User: A tyrosine sits amid the largely helical binding site of the target, the WY domain-containing RxLR effector PexRD54 from Phytophthora. What suits the surface around it?

Target: MNDPSTVKIAKLVQREQSKYWLDEKTPPRIVFHFLKLNKAEEKTLASSDFKVWAKYLNDFNHRYPKEKTTMLDGLMAKGNYIEISLLRIFDAAKKDPSTEKLATNLQNALINKWIVAKEKPAHLRGLFNGVPTSDEMNARYVEKLEALSRNTS

Starting minibinder: SKKELNLKEILELGEEVKKILSAPSNSELSDVLVELYKKYNPTEDSFKKVLRFGFSMFKKEMYRRDFG

Predicted structure:
């Protein structure tokens, strides 16, 4: 549908839907579900609905700063994706040039979450054994931990 | 010319919006809603009322399933 009047009405629909969710203080984790992004699997980050959700998340965090949610926390919220699924999703998205940078940034956010949680690399290797990319991400995590150790005496 | 929808029409079309939102769907949900707009040729204000009513019913249905 590339006709200008169709595009105008499609934008009206998207704007009214997002406006309704925002006015109702709908949590970003629920909007993720409404957009069916929880069922998109490896296509999640490339979906046009993901762009709608990302804009909504930004608008929600701006309007309701006391309930601010990071993108990673939204992806991992109850009913959305568990970590092992996200490892697969991010690995697939890195192979697509249109989503490579986003996927890498989200992997880095996950590694930083592990640093804050003081996760042990061996424990993570046990949990994610056999998952594509898990060894590469574990190596990045170990390297970052070693760099932090060098800087603390 | 565009039609200002009456209350009965808004409620009926809102139910259609709710049904569209509730169906197993592909990535073209907005296209189905655009076709609904083209079929009835409503004013934008009337269509906004249709959409808000349909969104409200859909949200209530989803909360019933997920939080009931």
């Amino acid at each position: 549908m590339n006709d200008p009047s169709t595009v105008k009405i499609a934008k009206l629909v998207q704007r009214e839907q997002s406006k309704y969710w925002l006015d109702e203080k709908t949590p970003p984790r629920i909007v993720f579900h409404f957009l069916k992004l929880n069922k998109a699997e490896e296509k999640t980050l490339a979906s046009s609905d993901f762009k709608v959700w990302a804009k909504y998340l930004n608008d929600f965090n701006h309007r309701y700063p006391k309930e601010k949610t990071t993108m990673l926390d939204g992806l991992m919220a109850k009913g959305n994706y568990i970590e092992i699924s996200l490892l697969r999703i991010f690995d697939a998205a890195k192979k697509d040039p249109s989503t490579e940078k986003l996927a890498t940034n989200l992997q880095n956010a996950l590694i930083n979450k592990w640093i804050v949680a003081k996760e042990k690399p061996a424990h993570l290797r046990g949990l994610f054994n056999g998952v594509p990319t898990s060894d590469e991400m574990n190596a990045r995590y170990v390297e970052k931990l070693e760099a932090l150790s060098r800087n603390t005496s | 010319s565009k039609k200002e929808l009456n209350l009965k029409e808004i409620l009926e079309l809102g139910e259609e919006v709710k049904k569209i939102l509730s169906a197993p769907s592909n990535s073209e949900l907005s296209d189905v809603l655009v076709e609904l707009y083209k079929k009835y040729n409503p004013t934008e204000d009337s269509f906004k009322k249709v959409l808000r009513f349909g969104f409200s019913m859909f949200k209530k249905e989803m909360y019933r399933r997920d939080f009931g």

Reply: Binder mutations offer clues, though every complex here is a model and every outcome a prediction, not a measurement. Each candidate is compared with the parent sequence, the best design so far.

User: Binder Leu21 grazes target Gln17 and Lys36, and binder Ser25 grazes that lysine too. What do Leu21Met and Ser25Ala do?

Reply: The modelled interaction is about as strong as before, so the pair is not kept. Both new residues still only skim the same partners.

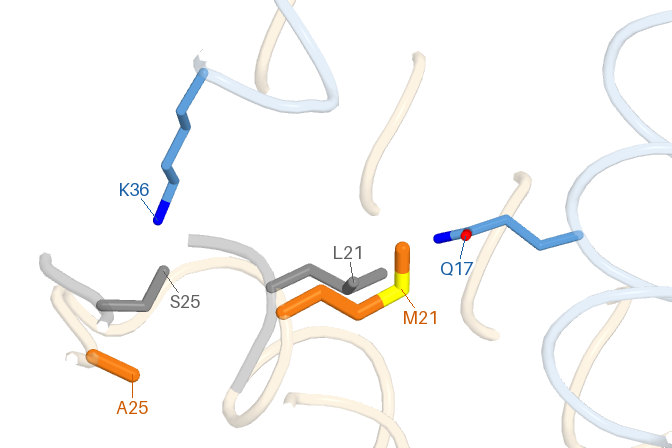
Leu21Met and Ser25Ala near Gln17 and Lys36, with old side chains gray, new ones orange and target residues blue. In every panel, a dashed line is a polar contact in that particular model; a bond that most other predictions lack is treated as absent in the text.

User: Met62, in the binder's third helix, rests against target Phe34. What about Met62Lys?

Reply: It is a predicted loss and is dropped. Lys62 finds no lasting partner, and salt bridges from binder Lys38 and Glu44 to target Asp3 and Lys8 disappear. Giving up contact with the aromatic ring probably contributes.

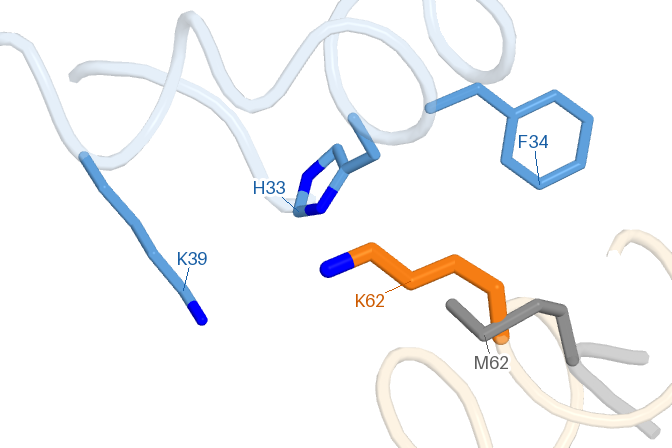
Met62Lys with target His33, Phe34 and Lys39.

User: And Tyr37Phe, in the second helix, where the tyrosine lies against target Ile9?

Reply: The candidate is level by the score, and Tyr37 stays. Phenylalanine covers the same isoleucine, suggesting that the hydroxyl adds little.

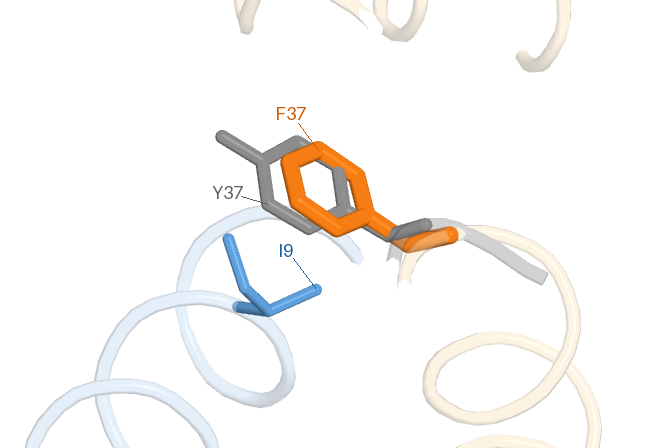
Tyr37Phe beside target Ile9.

User: What does Leu21Met do alone, replacing the first-helix leucine that brushes target Gln17 and Lys36?

Reply: The modelled interface improves, and Met21 enters the parent sequence. Its backbone hydrogen-bonds to target Lys36, and binder Lys59 meets target Tyr20, although the salt bridge to target Asp3 goes. Methionine may let the backbone settle differently, an effect Ser25Ala apparently offsets.

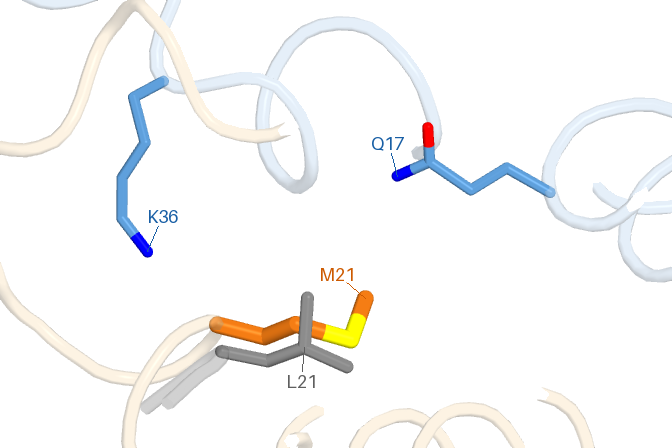
Leu21Met beside target Gln17 and Lys36.

User: Binder Pro24, in a loop, scarcely reaches target Lys36, and binder Asp31, in the second helix, has no consistent partner. How do Pro24Ile and Asp31Ser fare?

Reply: They bring a large predicted gain, and both are carried forward. The Ile24 backbone hydrogen-bonds to target Lys36 in place of binder Ala23, while Ser31 stays unengaged. Binder Asn26 gains hydrogen bonds to target Gln17 and Asp49 and leans on target Leu35. Removing a rigid proline may let the loop reseat, but neither mutation is isolated.

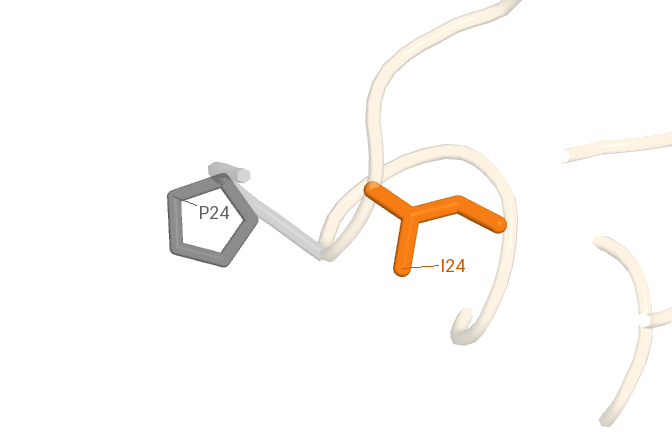
Pro24Ile, with the old binder laid onto the new pose.

User: Lys38, in the binder's second helix, hydrogen-bonds to target Thr6. Does Lys38Arg matter?

Reply: The prediction hardly moves, so lysine remains. Arginine makes the same bond, and either long, positive donor seems adequate.

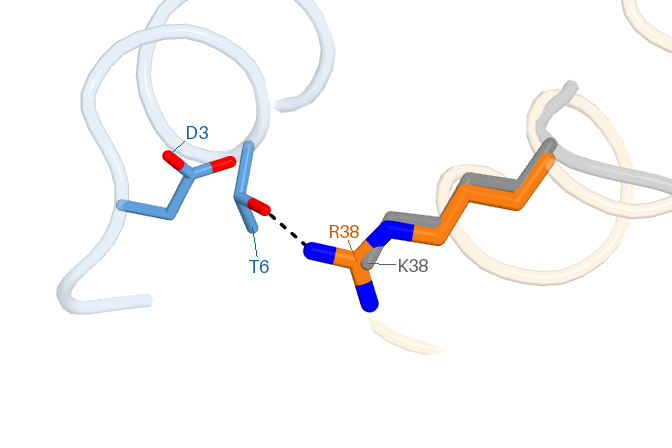
Lys38Arg with target Asp3 and Thr6.

User: What about Lys48Asp? This third-helix lysine lies along target Leu12 and Glu16.

Reply: It is predicted to destabilize the complex greatly and is discarded. Aspartate puts a negative charge near target Glu16, and binder Leu51 and Arg52 lose their packing against target Glu16 and Tyr20, respectively. Repulsion and a shorter reach are the likely causes.

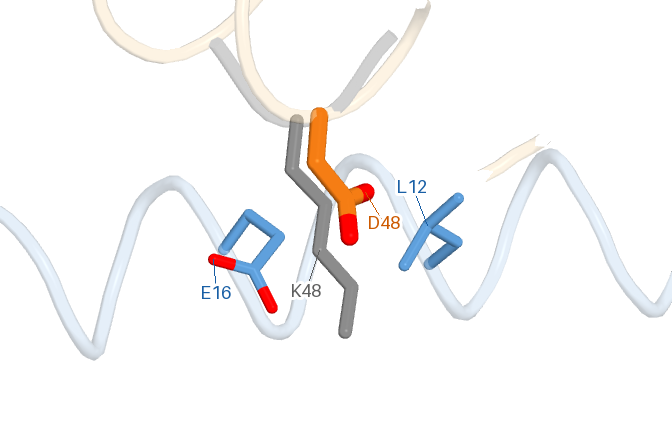
Lys48Asp beside target Leu12 and Glu16.

User: Binder Ser30 touches target Ala10 and Val13 and hydrogen-bonds to Gln14, while binder Phe67 covers target Ile30 and His33. What follows from Ser30Asn with Phe67Asn?

Reply: The modelled interaction gets much weaker, and neither is kept. Asn30 touches target Ala10 and bonds to its backbone, but gives up the other partners, and Asn67 has no stable contact. Losing aromatic packing plausibly hurts, though either mutation could be responsible.

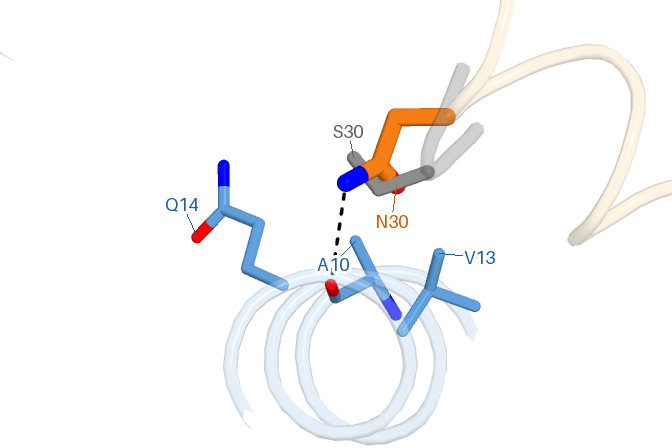
Ser30Asn with target Ala10, Val13 and Gln14.

User: Back at binder Met62, against target Phe34, how does Met62Tyr compare?

Reply: It is roughly even by the score, so methionine stays. Tyrosine keeps that contact and adds packing and a hydrogen bond with target His33. Binder Phe67 loses its hold on that histidine, so the changes may cancel.

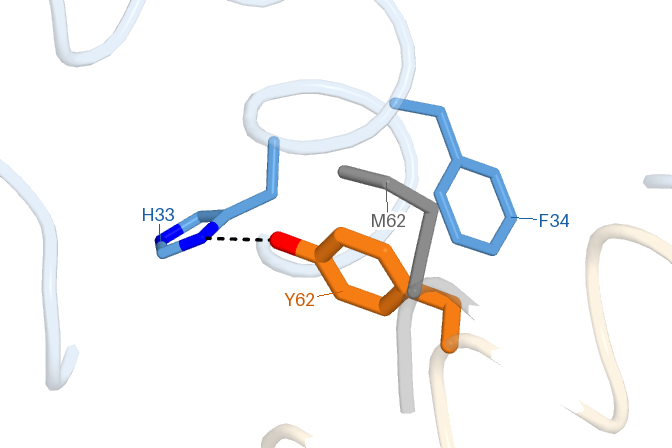
Met62Tyr beside target His33 and Phe34.

User: Ile10Pro and Val17Ile alter first-helix residues with no regular target contact. What happens?

Reply: There is no clear predicted gain or loss, and the parent sequence stands. Neither new residue engages the target. Binder Lys48 gains a salt bridge to target Glu16, while binder Asn26 lets go of target Leu35 and Asp49. Proline usually strains a helix, but no net penalty shows here.

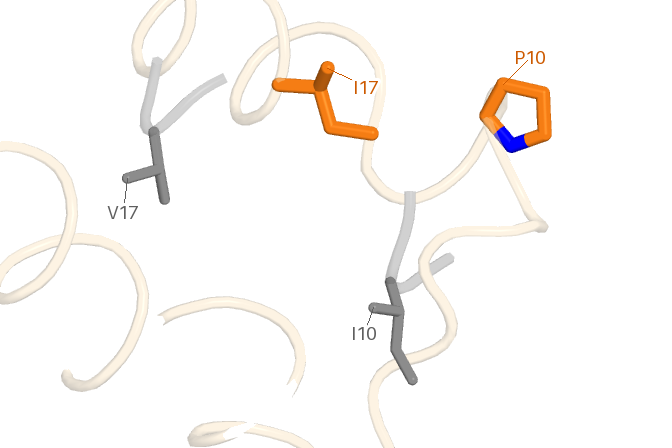
Ile10Pro and Val17Ile, with the old binder superimposed on the new pose.

User: Binder Ser22 just brushes target Lys36, to which the binder's Ile24 backbone bonds. What about Ser22Glu with Ile24Tyr?

Reply: Predicted binding stays about the same, and the pair is left behind. Both residues merely graze the lysine, so the backbone bond at position 24 seems dispensable in this combination.

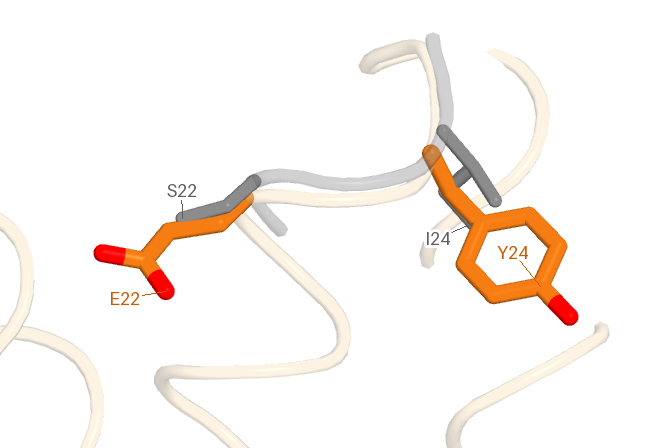
Ile24Tyr and Ser22Glu on the binder.

User: Val34, in the binder's second helix, nestles among target Thr6, Ile9 and Ala10. How does Val34Tyr do?

Reply: The modelled interface is no better or worse, and valine is retained. Tyrosine lies over target Ser5, Thr6 and Ile9. Binder Ser30 gains a bond to the target's Ala10 backbone as binder Lys38 loses its own to target Thr6, suggesting that the bulk is accommodated by trading contacts.

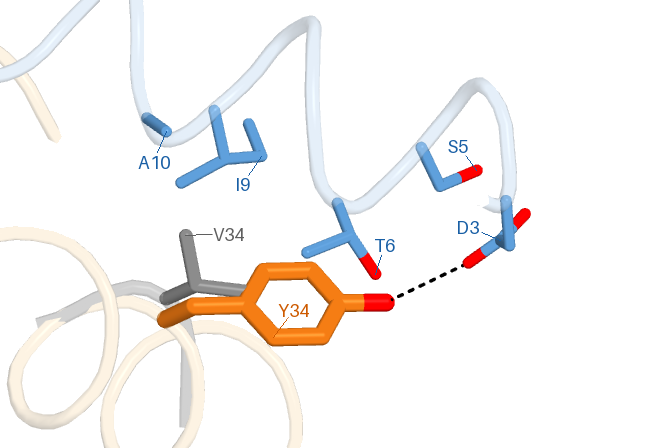
Val34Tyr with target Ser5, Thr6, Ile9 and Ala10.

User: And Met62Glu, replacing the methionine that meets target Phe34?

Reply: It is predicted to be about neutral and is not adopted. Glutamate still reaches the ring. Since this charged residue is tolerated, lysine's trouble may lie in its positive sign or its lost packing.

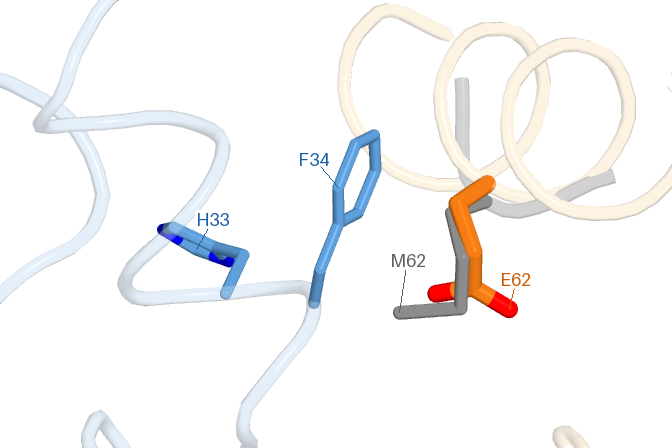
Met62Glu beside target His33 and Phe34.

User: Binder Leu5, in a loop, has no lasting target partner, and binder Ile24 has its backbone bond to target Lys36. What do Leu5Ile and Ile24Pro give?

Reply: A candidate that is inferior by the score and is set aside. Ile5 remains unengaged, Pro24 hardly reaches the lysine, and binder Ser30 slips off target Ala10 and Val13. Proline is the likelier cause, perhaps by constraining the loop as isoleucine and tyrosine do not, though Leu5Ile cannot be excluded.

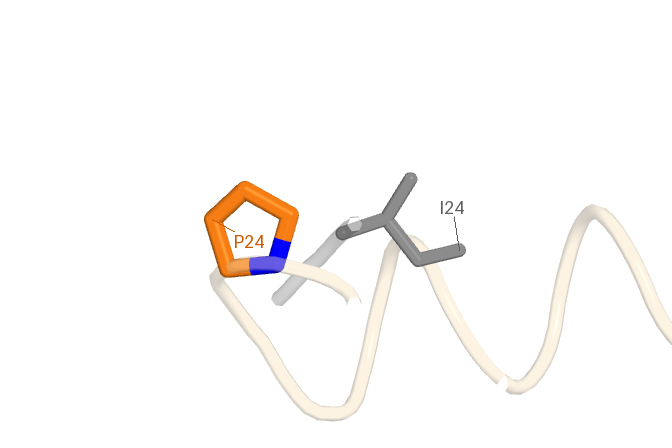
Ile24Pro in the binder loop.

User: Binder Ser30 contacts target Ala10, Val13 and Gln14. Binder Lys59 lies against target Tyr20 and Phe34 and forms a salt bridge with Glu24. What about Ser30Met plus Lys59Leu?

Reply: The modelled interface deteriorates sharply, so both are rejected. Met30 touches target Val13 and Gln14 without the hydrogen bond, and Leu59 retains only target Tyr20. Nonpolar side chains cannot replace those polar links, which may explain the loss, but each mutation's share is unknown.

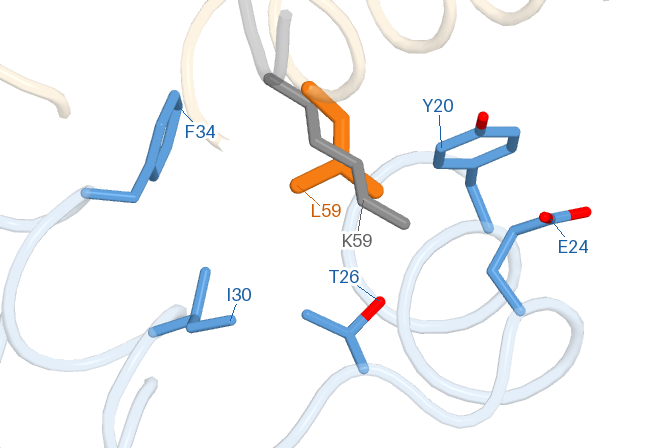
Lys59Leu with target Tyr20, Glu24 and Phe34.

User: Binder Ser22 skims target Lys36, and Phe55, in the binder's third helix, sits against target Glu16, Gln17 and Tyr20. How do Ser22Leu and Phe55Tyr compare?

Reply: Together they are predicted to stabilize the complex, and both join the parent sequence. Tyr55 preserves the ring's packing and adds a hydrogen bond to the target's Val13 backbone. The backbones of binder Leu22 and Met21 bond to target Lys36. Either the added hydroxyl or a better seated first helix could account for the gain.

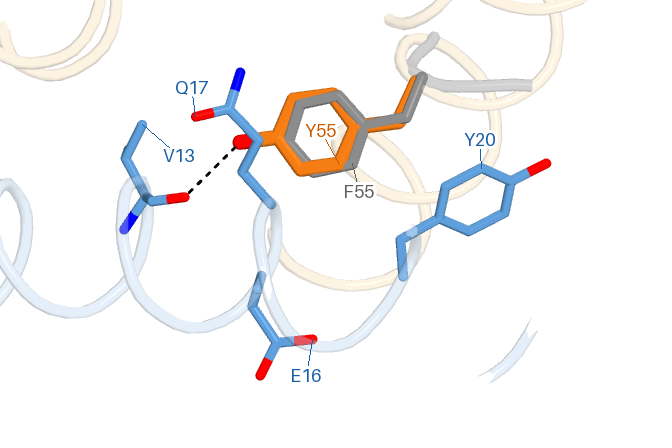
Phe55Tyr with target Val13, Glu16, Gln17 and Tyr20.

User: Binder Leu33 presses on target Val13, and binder Tyr55 spans target Val13, Glu16, Gln17 and Tyr20. What comes of Leu33Val with Tyr55Lys?

Reply: A large predicted loss, which leaves the parent sequence unchanged. The binder cannot be placed reliably, so no contacts explain the result. Shortening one side chain and removing a ring may undermine the central packing.

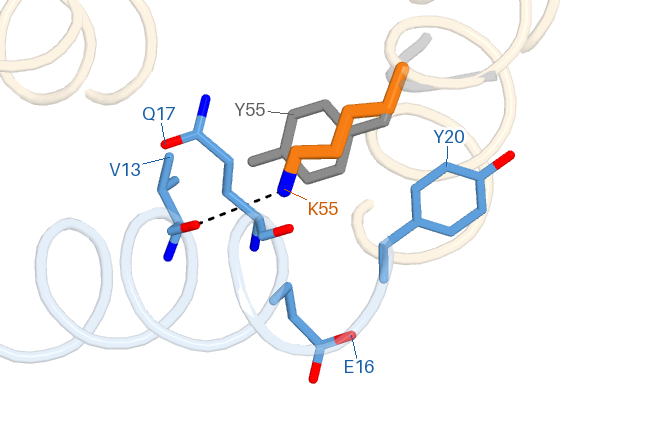
Tyr55Lys with target Val13, Glu16, Gln17 and Tyr20.

User: Which design comes out best overall?

Reply: The one carrying Leu21Met, Ser22Leu, Pro24Ile, Asp31Ser and Phe55Tyr. It is far superior to the start by the score, with a confidently predicted interface.

Its sequence: SKKELNLKEILELGEEVKKIMLAISNSELSSVLVELYKKYNPTEDSFKKVLRFGYSMFKKEMYRRDFG

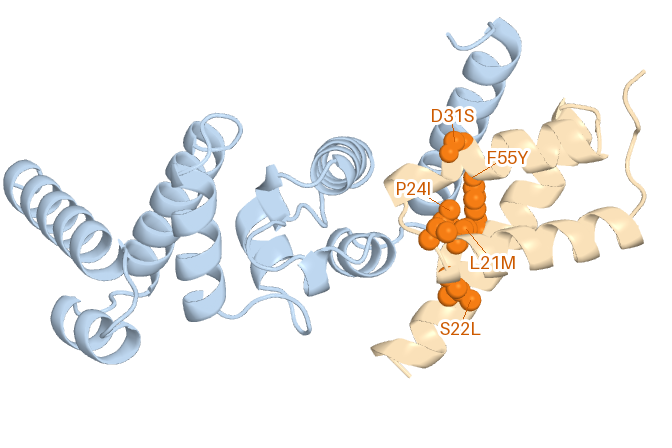
The whole final complex, with the target pale blue, the binder pale orange and side chains that differ from the start as orange spheres.

User: So what does this target want from a binder?

Reply: The predictions favor an aromatic ring at binder position 55, beside target Tyr20, with tyrosine in the best design. Binder Leu33, Val34, Tyr37 and Leu51 supply nonpolar cover around target Ile9 and Val13, while binder Phe58, Met62, Tyr63 and Phe67 cover the patch around target Ile30 and Phe34. Positions 34, 37 and 62 allow some variety where packing survives.

They also favor long, positive side chains at binder positions 48 and 59, facing target Glu16 and Glu24, and a small hydrogen-bonding residue at binder position 30. The binder backbone from 21 to 24 does best when it can approach target Lys36, with binder Asn26 nearby reaching target Gln17 and Asp49.

Single mutations argue against aspartate at binder position 48 and lysine at 62. Paired ones argue, less conclusively, against proline at 24, larger residues at 30, a shorter one at 33, leucine at 59, and removing the rings at 55 or 67.